# Designing a nanobody against a STAS domain protein

The target is a STAS domain-containing protein from Verrucomicrobiota.

Target sequence: MINHDVLDVGNTDGFVWVRLKGKGSFSTSPQLKGFIERSMECGEKRFVIDLGDCPAMDSTFMGTLAGLAMRLSRTEGGQMHLNGVCDRNRQSLQDLGLEDLLEIDPVDSEWRGHVEDVRETLEPLSGEDPNNPDADHLLEAHRTLCEARKENAEKFSTVLDVLEKRVVGE

Starting nanobody, numbered sequentially: EVQLVESGGGLVQPGGSLTLSCAASGFTISDAFMAWYRQAPGKKRELVAGITTEGIRTYMDSVKGRFTISRDNAKNSVYLQMNSLRAEDTAVYYCAAVQSIDFGKTYWGQGTLVTVSS

Folding the sequences together gives this model.
Amino acid sequence: MINHDVLDVGNTDGFVWVRLKGKGSFSTSPQLKGFIERSMECGEKRFVIDLGDCPAMDSTFMGTLAGLAMRLSRTEGGQMHLNGVCDRNRQSLQDLGLEDLLEIDPVDSEWRGHVEDVRETLEPLSGEDPNNPDADHLLEAHRTLCEARKENAEKFSTVLDVLEKRVVGE
Amino acid sequence: EVQLVESGGGLVQPGGSLTLSCAASGFTISDAFMAWYRQAPGKKRELVAGITTEGIRTYMDSVKGRFTISRDNAKNSVYLQMNSLRAEDTAVYYCAAVQSIDFGKTYWGQGTLVTVSS
């Protein structure tokens, strides 16, 4: 499935914006990762992930955010802010120990109060070849969750067992 | 309530075939990592085959080419087709699941016995 229509992106007032419309899942996390990584290669350091229309996130998506946030934490001036995190998603992030890594709905952010205006400037993420999720992407995301909190290793032991024991050549 | 129910085990001669089924309830299998494990007497439980949420399949080396994992989303079921069975395949086979959104726990079925012998 190609999910170009679920990610809207833009750059305004010193932040790169990514708005997710719908579930945050393994089907969208490769495109989100690729866009943010390319933006970082171009010197961007400050990101807003707009989750105001995101009712749920799977573990691959959250692991992808965590990995990007860890890279940004090692970058001078690097920031990843989350906007519009619902109670369910906040609980999921907390259950995985990601609340200190991701700035959830920061009260004094420069973009607060401008969200609707920014949303009107965003454009669908396009011009990028569709990426099929692969085992390496899923593996990296779940390993990152385990790095963020050691207790996550038990939660994902079966997932890691499957992904780490795949036959070479796939 | 999450439940996994295995079926299809039995006695089979070497070189024979069996199909194991795992019927899931309480969640949608396409939103989960699904796996087959087996445990022979006196041995640790080991992964046999797995299928990810996007359909990527994995197999342990000794069964690759002989076993095939598959899923049927309409029946909410996962299968293990076992061909060219050998005596060392004798074990209790377990279905396992980890939901991608409700990821705090691995769910296990009760197991189905496969015996490969003359």

None of these binders has been made or tested; all structures and binding effects are predictions.

## Variant 1: glycine 50 to aspartate

The binder's Gly50, in CDR2, grazes target Val162. With aspartate here, is binding predicted to be more or less avid?

Result: Far less avid, and the starting design remains the current lead. No reliable complex emerges, perhaps because a charge is forced against nonpolar valine.

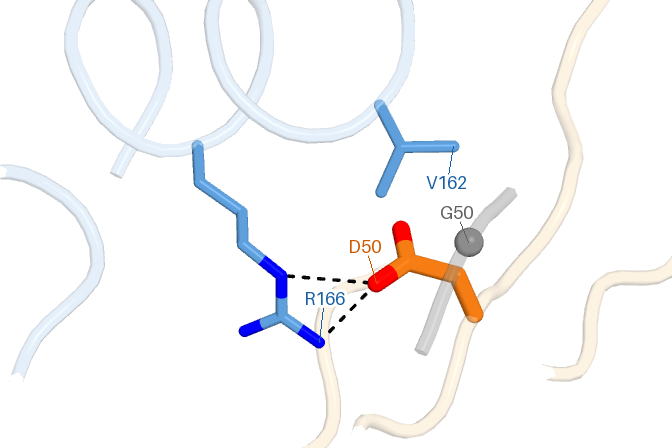
Glycine 50 to aspartate, with the old residue gray, the new one orange, and target Val162 and Arg166 blue. In every panel, a dashed line is a polar contact in that particular model; only those that persist from model to model count as bonds in the text.

## Variant 2: phenylalanine 33 to alanine

The binder's Phe33, in CDR1, rests against target Leu138, His142, Val159 and Leu163. Does alanine make the binder less sticky?

Result: Yes, much less sticky in the prediction, with no convincing placement on the target. Removing the ring probably empties a largely hydrophobic patch.

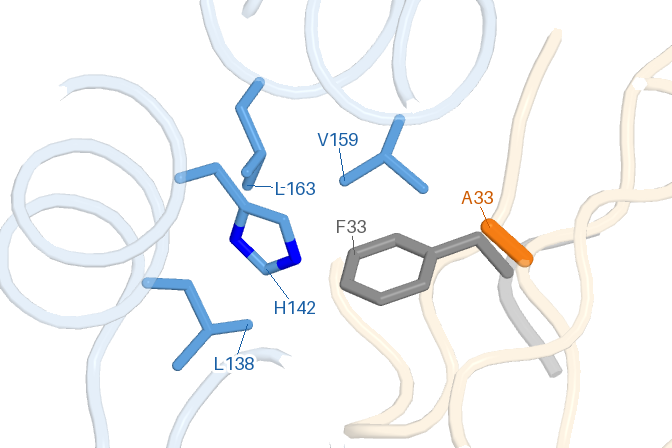
Phenylalanine 33 to alanine, with target Leu138, His142, Val159 and Leu163.

## Variant 3: glycine 50 to leucine

Would replacing the binder's Gly50, beside target Val162, with leucine hurt its grip?

Result: Yes, predicted binding weakens sharply, and no trustworthy complex forms. Since leucine is uncharged, lack of room could explain both this result and aspartate's.

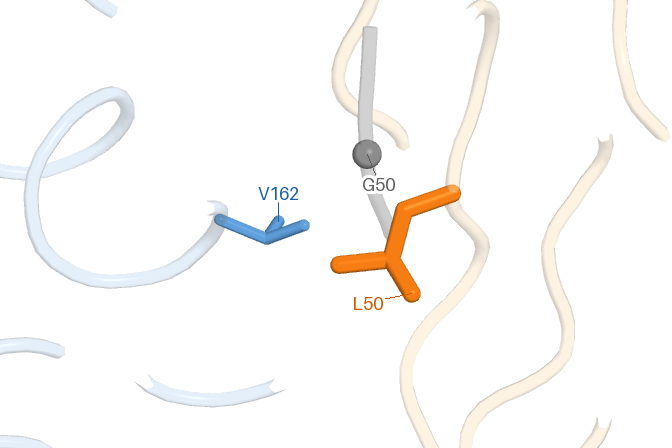
Glycine 50 to leucine, with target Val162.

## Variant 4: glutamate 54 to phenylalanine

The binder's Glu54, in CDR2, touches target Phe26, Pro133 and Leu138. Does phenylalanine improve complementarity?

Result: Yes, predicted binding improves, making this the current lead. The ring lies along target Pro133, Asp134, Ala135 and Leu138, a mostly nonpolar surface that probably suits it better than a carboxylate. Other contacts shift, with binder Phe33 trading target His142 for Val162.

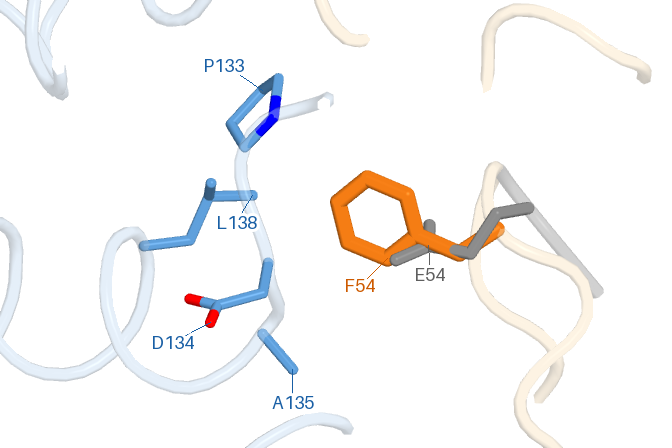
Glutamate 54 to phenylalanine, with the old binder overlaid on the new pose beside target Pro133, Asp134, Ala135 and Leu138.

## Variant 5: phenylalanine 103 to isoleucine

In the current lead, Phe103 of CDR3 nestles among target Leu138, His142, Phe156 and Val159. Is isoleucine a favourable replacement?

Result: No, it is predicted to be strongly unfavourable. Isoleucine meets only target Leu96 and Phe156, suggesting that a shorter, branched side chain cannot fill the ring's space.

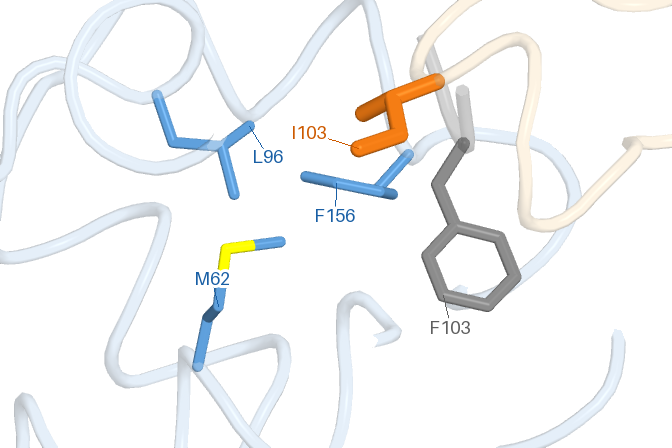
Phenylalanine 103 to isoleucine, with the old binder overlaid on the new pose beside target Met62, Leu96 and Phe156.

## Variant 6: isoleucine 56 to leucine

The binder's Ile56, in CDR2, leans on target Arg166. Should leucine be considered a downgrade?

Result: No, it is a predicted upgrade and becomes the current lead. Leucine also meets target Arg166. Its different branching may fit better, but the contacts do not explain the gain.

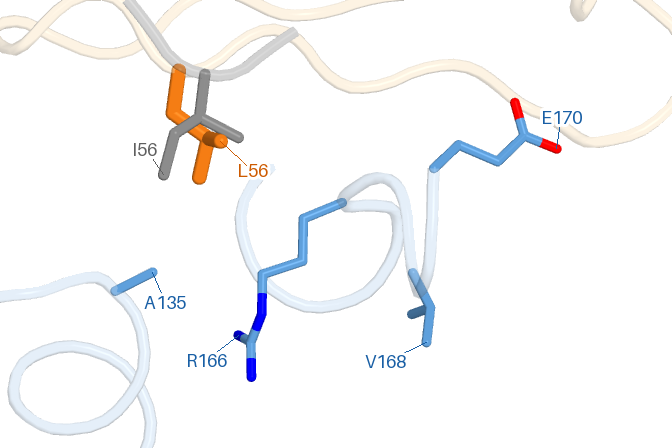
Isoleucine 56 to leucine, with target Ala135, Arg166, Val168 and Glu170.

## Variant 7: glycine 104 to tyrosine

The binder's Gly104, in CDR3, brushes target Lys155 and Phe156. With tyrosine here, does it bind more or less avidly?

Result: Less avidly, the prediction suggests. Tyrosine presses against both residues, but binder Thr58 loses its hydrogen bond to the backbone of target Val162. The added bulk may nudge the binder out of position.

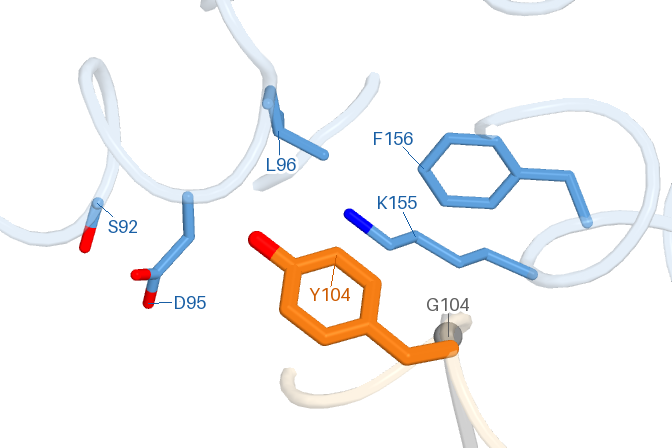
Glycine 104 to tyrosine, with target Leu96, Lys155 and Phe156.

## Variant 8: phenylalanine 54 to tyrosine

The binder's Phe54 now touches target Ala135 and Leu138. Does tyrosine make the binder less sticky?

Result: Yes, it is computed to be less sticky. Tyrosine meets target Pro133 and Leu138 and hydrogen-bonds to the Ala135 backbone, while binder Phe103 loses target His142 and Val159. Accommodating the hydroxyl may cost more in packing than the bond repays.

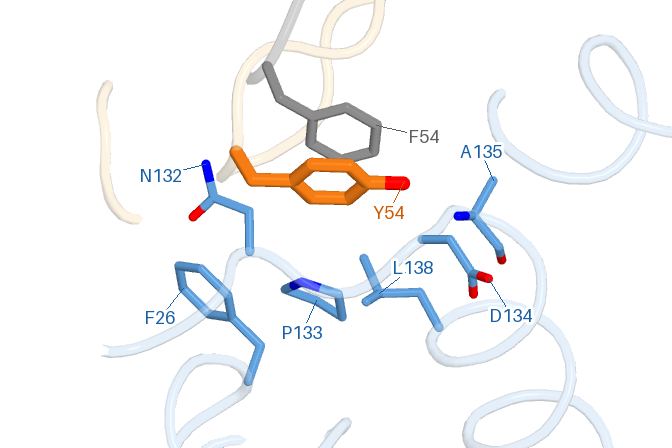
Phenylalanine 54 to tyrosine, with target Pro133, Ala135 and Leu138.

## Variant 9: leucine 56 to phenylalanine

The binder's Leu56 lies against target Arg166. Would phenylalanine hurt the grip?

Result: Yes, modelled binding weakens. The ring finds no lasting contact with the target, perhaps because it is too bulky to settle beside the arginine.

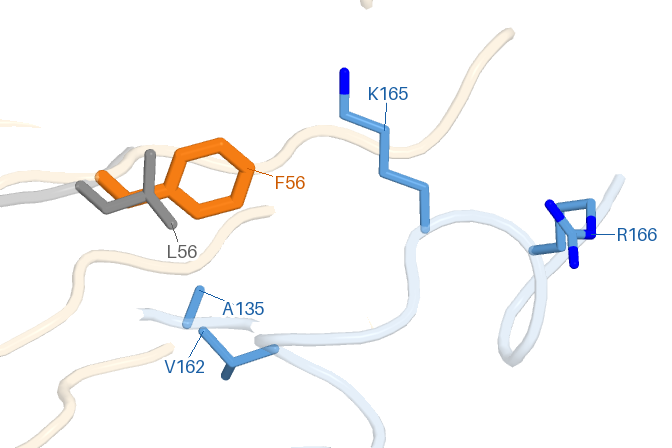
Leucine 56 to phenylalanine, with target Ala135, Val162, Lys165 and Arg166.

## Variant 10: glycine 50 to tyrosine

The binder's Gly50 only just reaches target Val162. Does tyrosine improve the fit?

Result: No, predicted binding is far worse, with no dependable bound arrangement. Charged, aliphatic and aromatic replacements all fare alike, pointing to a shortage of space.

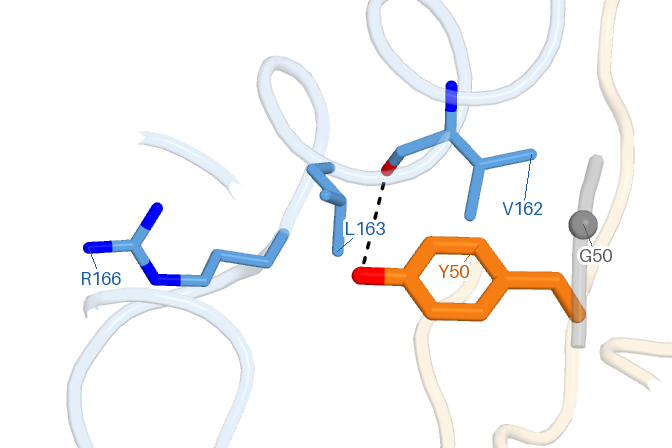
Glycine 50 to tyrosine, with target Val162, Leu163 and Arg166.

## Variant 11: threonine 58 to alanine

The binder's Thr58, in CDR2, touches target Val162, Lys165 and Arg166 and hydrogen-bonds to the Val162 backbone. Is alanine favourable?

Result: Yes, the prediction is favourable, and this becomes the current lead. Alanine keeps the same neighbours without the hydrogen bond. A smaller side chain may sit more comfortably against this helix, whose backbone probably already has internal bonding partners.

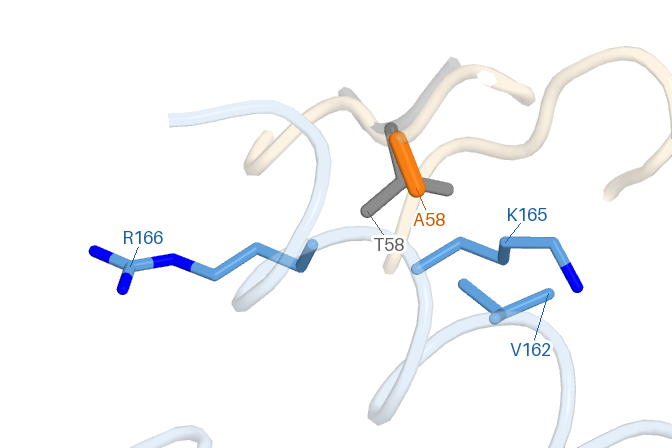
Threonine 58 to alanine, with target Val162, Lys165 and Arg166.

## Variant 12: isoleucine 101 to serine

The binder's Ile101, in CDR3, skims target Lys23 and Asp58. Does serine count as a downgrade?

Result: No, it is essentially a lateral move in predicted binding, and the current lead keeps isoleucine. Serine makes no persistent contact, and binder Ser100 loses target Phe26. This edge of the interface seems to contribute little.

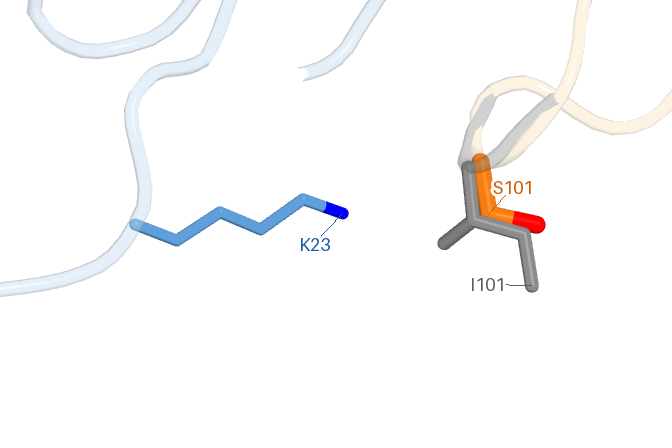
Isoleucine 101 to serine, with target Lys23.

## Variant 13: glycine 104 to methionine

The binder's Gly104 lightly touches target Lys155 and Phe156. Is binding more or less avid with methionine?

Result: It is expected to be less avid, although methionine settles against both residues. A flexible chain loses ground as tyrosine does, so glycine's small size or backbone freedom may matter.

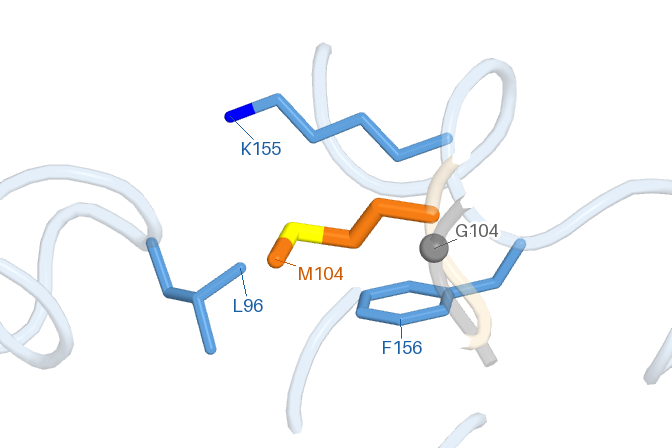
Glycine 104 to methionine, with target Leu96, Lys155 and Phe156.

## Variant 14: glycine 104 to tyrosine, alongside Ala58

The binder now carries Ala58, and its Gly104 still grazes target Lys155 and Phe156. Does tyrosine reduce stickiness in this setting?

Result: Yes, predicted binding falls. Tyrosine meets target Asp95, Leu96 and Lys155 and hydrogen-bonds to the Ser92 backbone. Binder Tyr37, Phe54 and Ser100 lose contacts, suggesting again that bulk here disturbs the fit elsewhere.

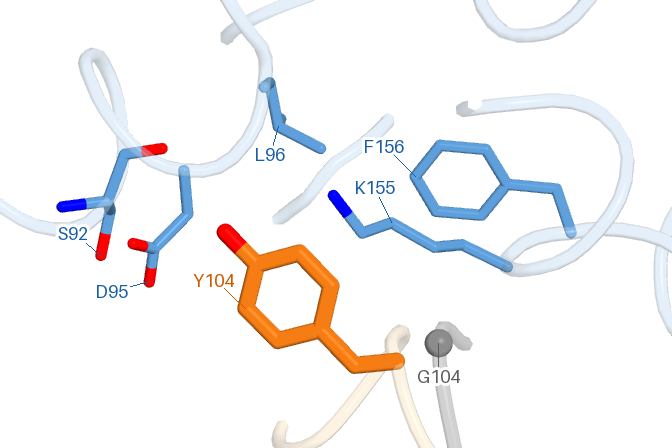
Glycine 104 to tyrosine, with target Ser92, Asp95, Leu96 and Lys155.

## Variant 15: phenylalanine 33 to isoleucine

The binder's Phe33 now rests on target Val159, Val162 and Leu163. Would isoleucine loosen the grip?

Result: Yes, modelled binding weakens. Isoleucine keeps target Val159 and Val162 but misses Leu163, so reach appears to matter as well as hydrophobicity.

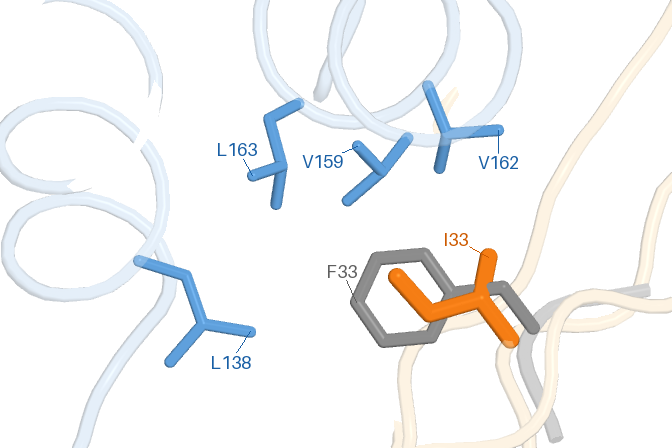
Phenylalanine 33 to isoleucine, with target Leu138, Val159, Val162 and Leu163.

## Variant 16: glycine 104 to phenylalanine

The binder's Gly104 makes only glancing contact with target Lys155 and Phe156. Does phenylalanine improve complementarity?

Result: No, computed binding worsens. The ring meets only target Phe156. Tyrosine's hydroxyl is therefore unlikely to be the main difficulty here, and bulk remains a plausible cause.

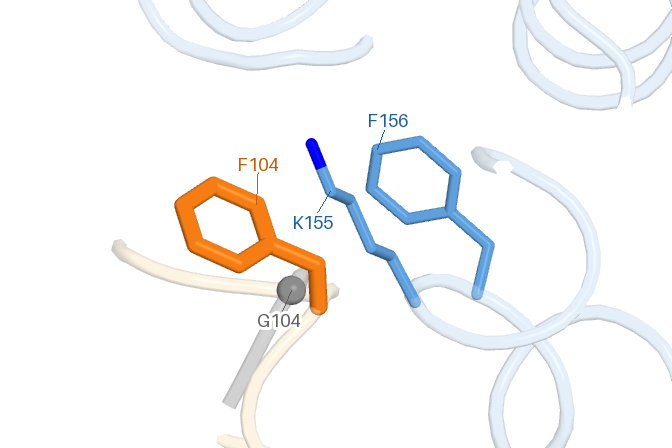
Glycine 104 to phenylalanine, with target Lys155 and Phe156.

## Variant 17: threonine 106 to tyrosine

The binder's Thr106, in CDR3, sits against target Thr158 and hydrogen-bonds to it. Is tyrosine favourable for binding?

Result: No, the prediction is strongly unfavourable. Tyrosine still touches target Thr158 but bonds instead to the backbones of Lys155 and Ser157. Binder Phe103 loses target His142 and Val159, suggesting that the longer side chain displaces CDR3.

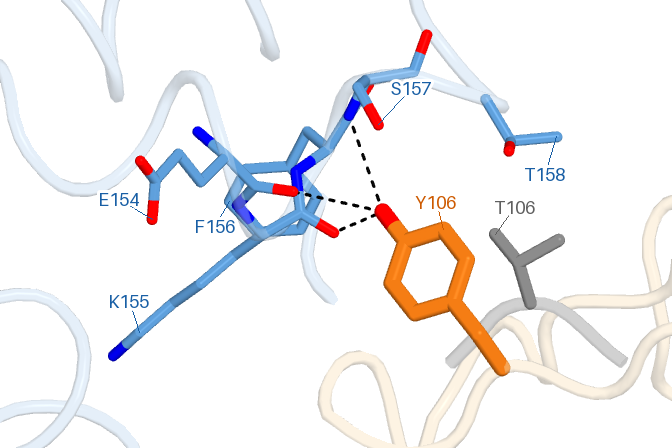
Threonine 106 to tyrosine, with target Lys155, Ser157 and Thr158.

## The final design

The best design is variant 11, combining glutamate 54 to phenylalanine, isoleucine 56 to leucine and threonine 58 to alanine. It is predicted to bind far better than the start, with a confidently modelled interface.

Final sequence: EVQLVESGGGLVQPGGSLTLSCAASGFTISDAFMAWYRQAPGKKRELVAGITTFGLRAYMDSVKGRFTISRDNAKNSVYLQMNSLRAEDTAVYYCAAVQSIDFGKTYWGQGTLVTVSS

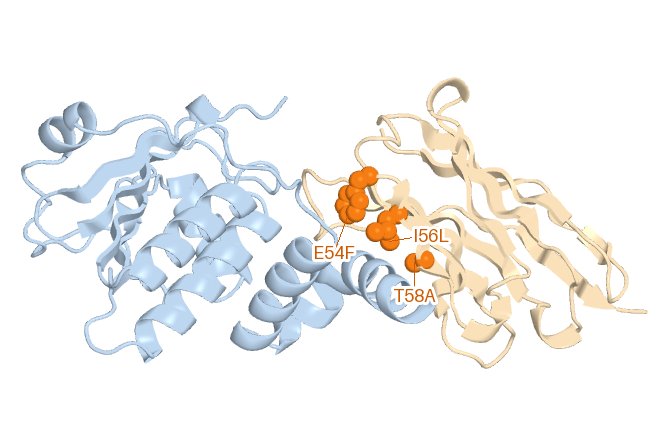
The whole final complex, with the target pale blue, the binder pale orange and the replaced side chains as orange spheres.

## What this target wants from a binder

The predictions favour large hydrophobic rings against the target's helices: binder Phe33 on target Val159, Val162 and Leu163, and binder Phe103 among target Leu138, His142, Phe156 and Val159. Around them, binder Tyr37 and Thr106 hydrogen-bond to target Asp161 and Thr158 respectively, while binder Leu47, Val98 and Ser100 add packing. Of these supporting positions, only 106 is varied, and it prefers short threonine to tyrosine.

In the binder's CDR2, the predictions favour a nonpolar ring at 54 near target Ala135, leucine at 56 against target Arg166, and small alanine at 58 beside target Val162.

They argue against shrinking the binder's Phe33 or Phe103, putting a ring at 56, or adding bulk at Gly104 and especially Gly50. New hydrogen bonds are no guarantee of progress: tyrosines at binder positions 54, 104 and 106 can each form them, yet packing is lost elsewhere and predicted binding falls.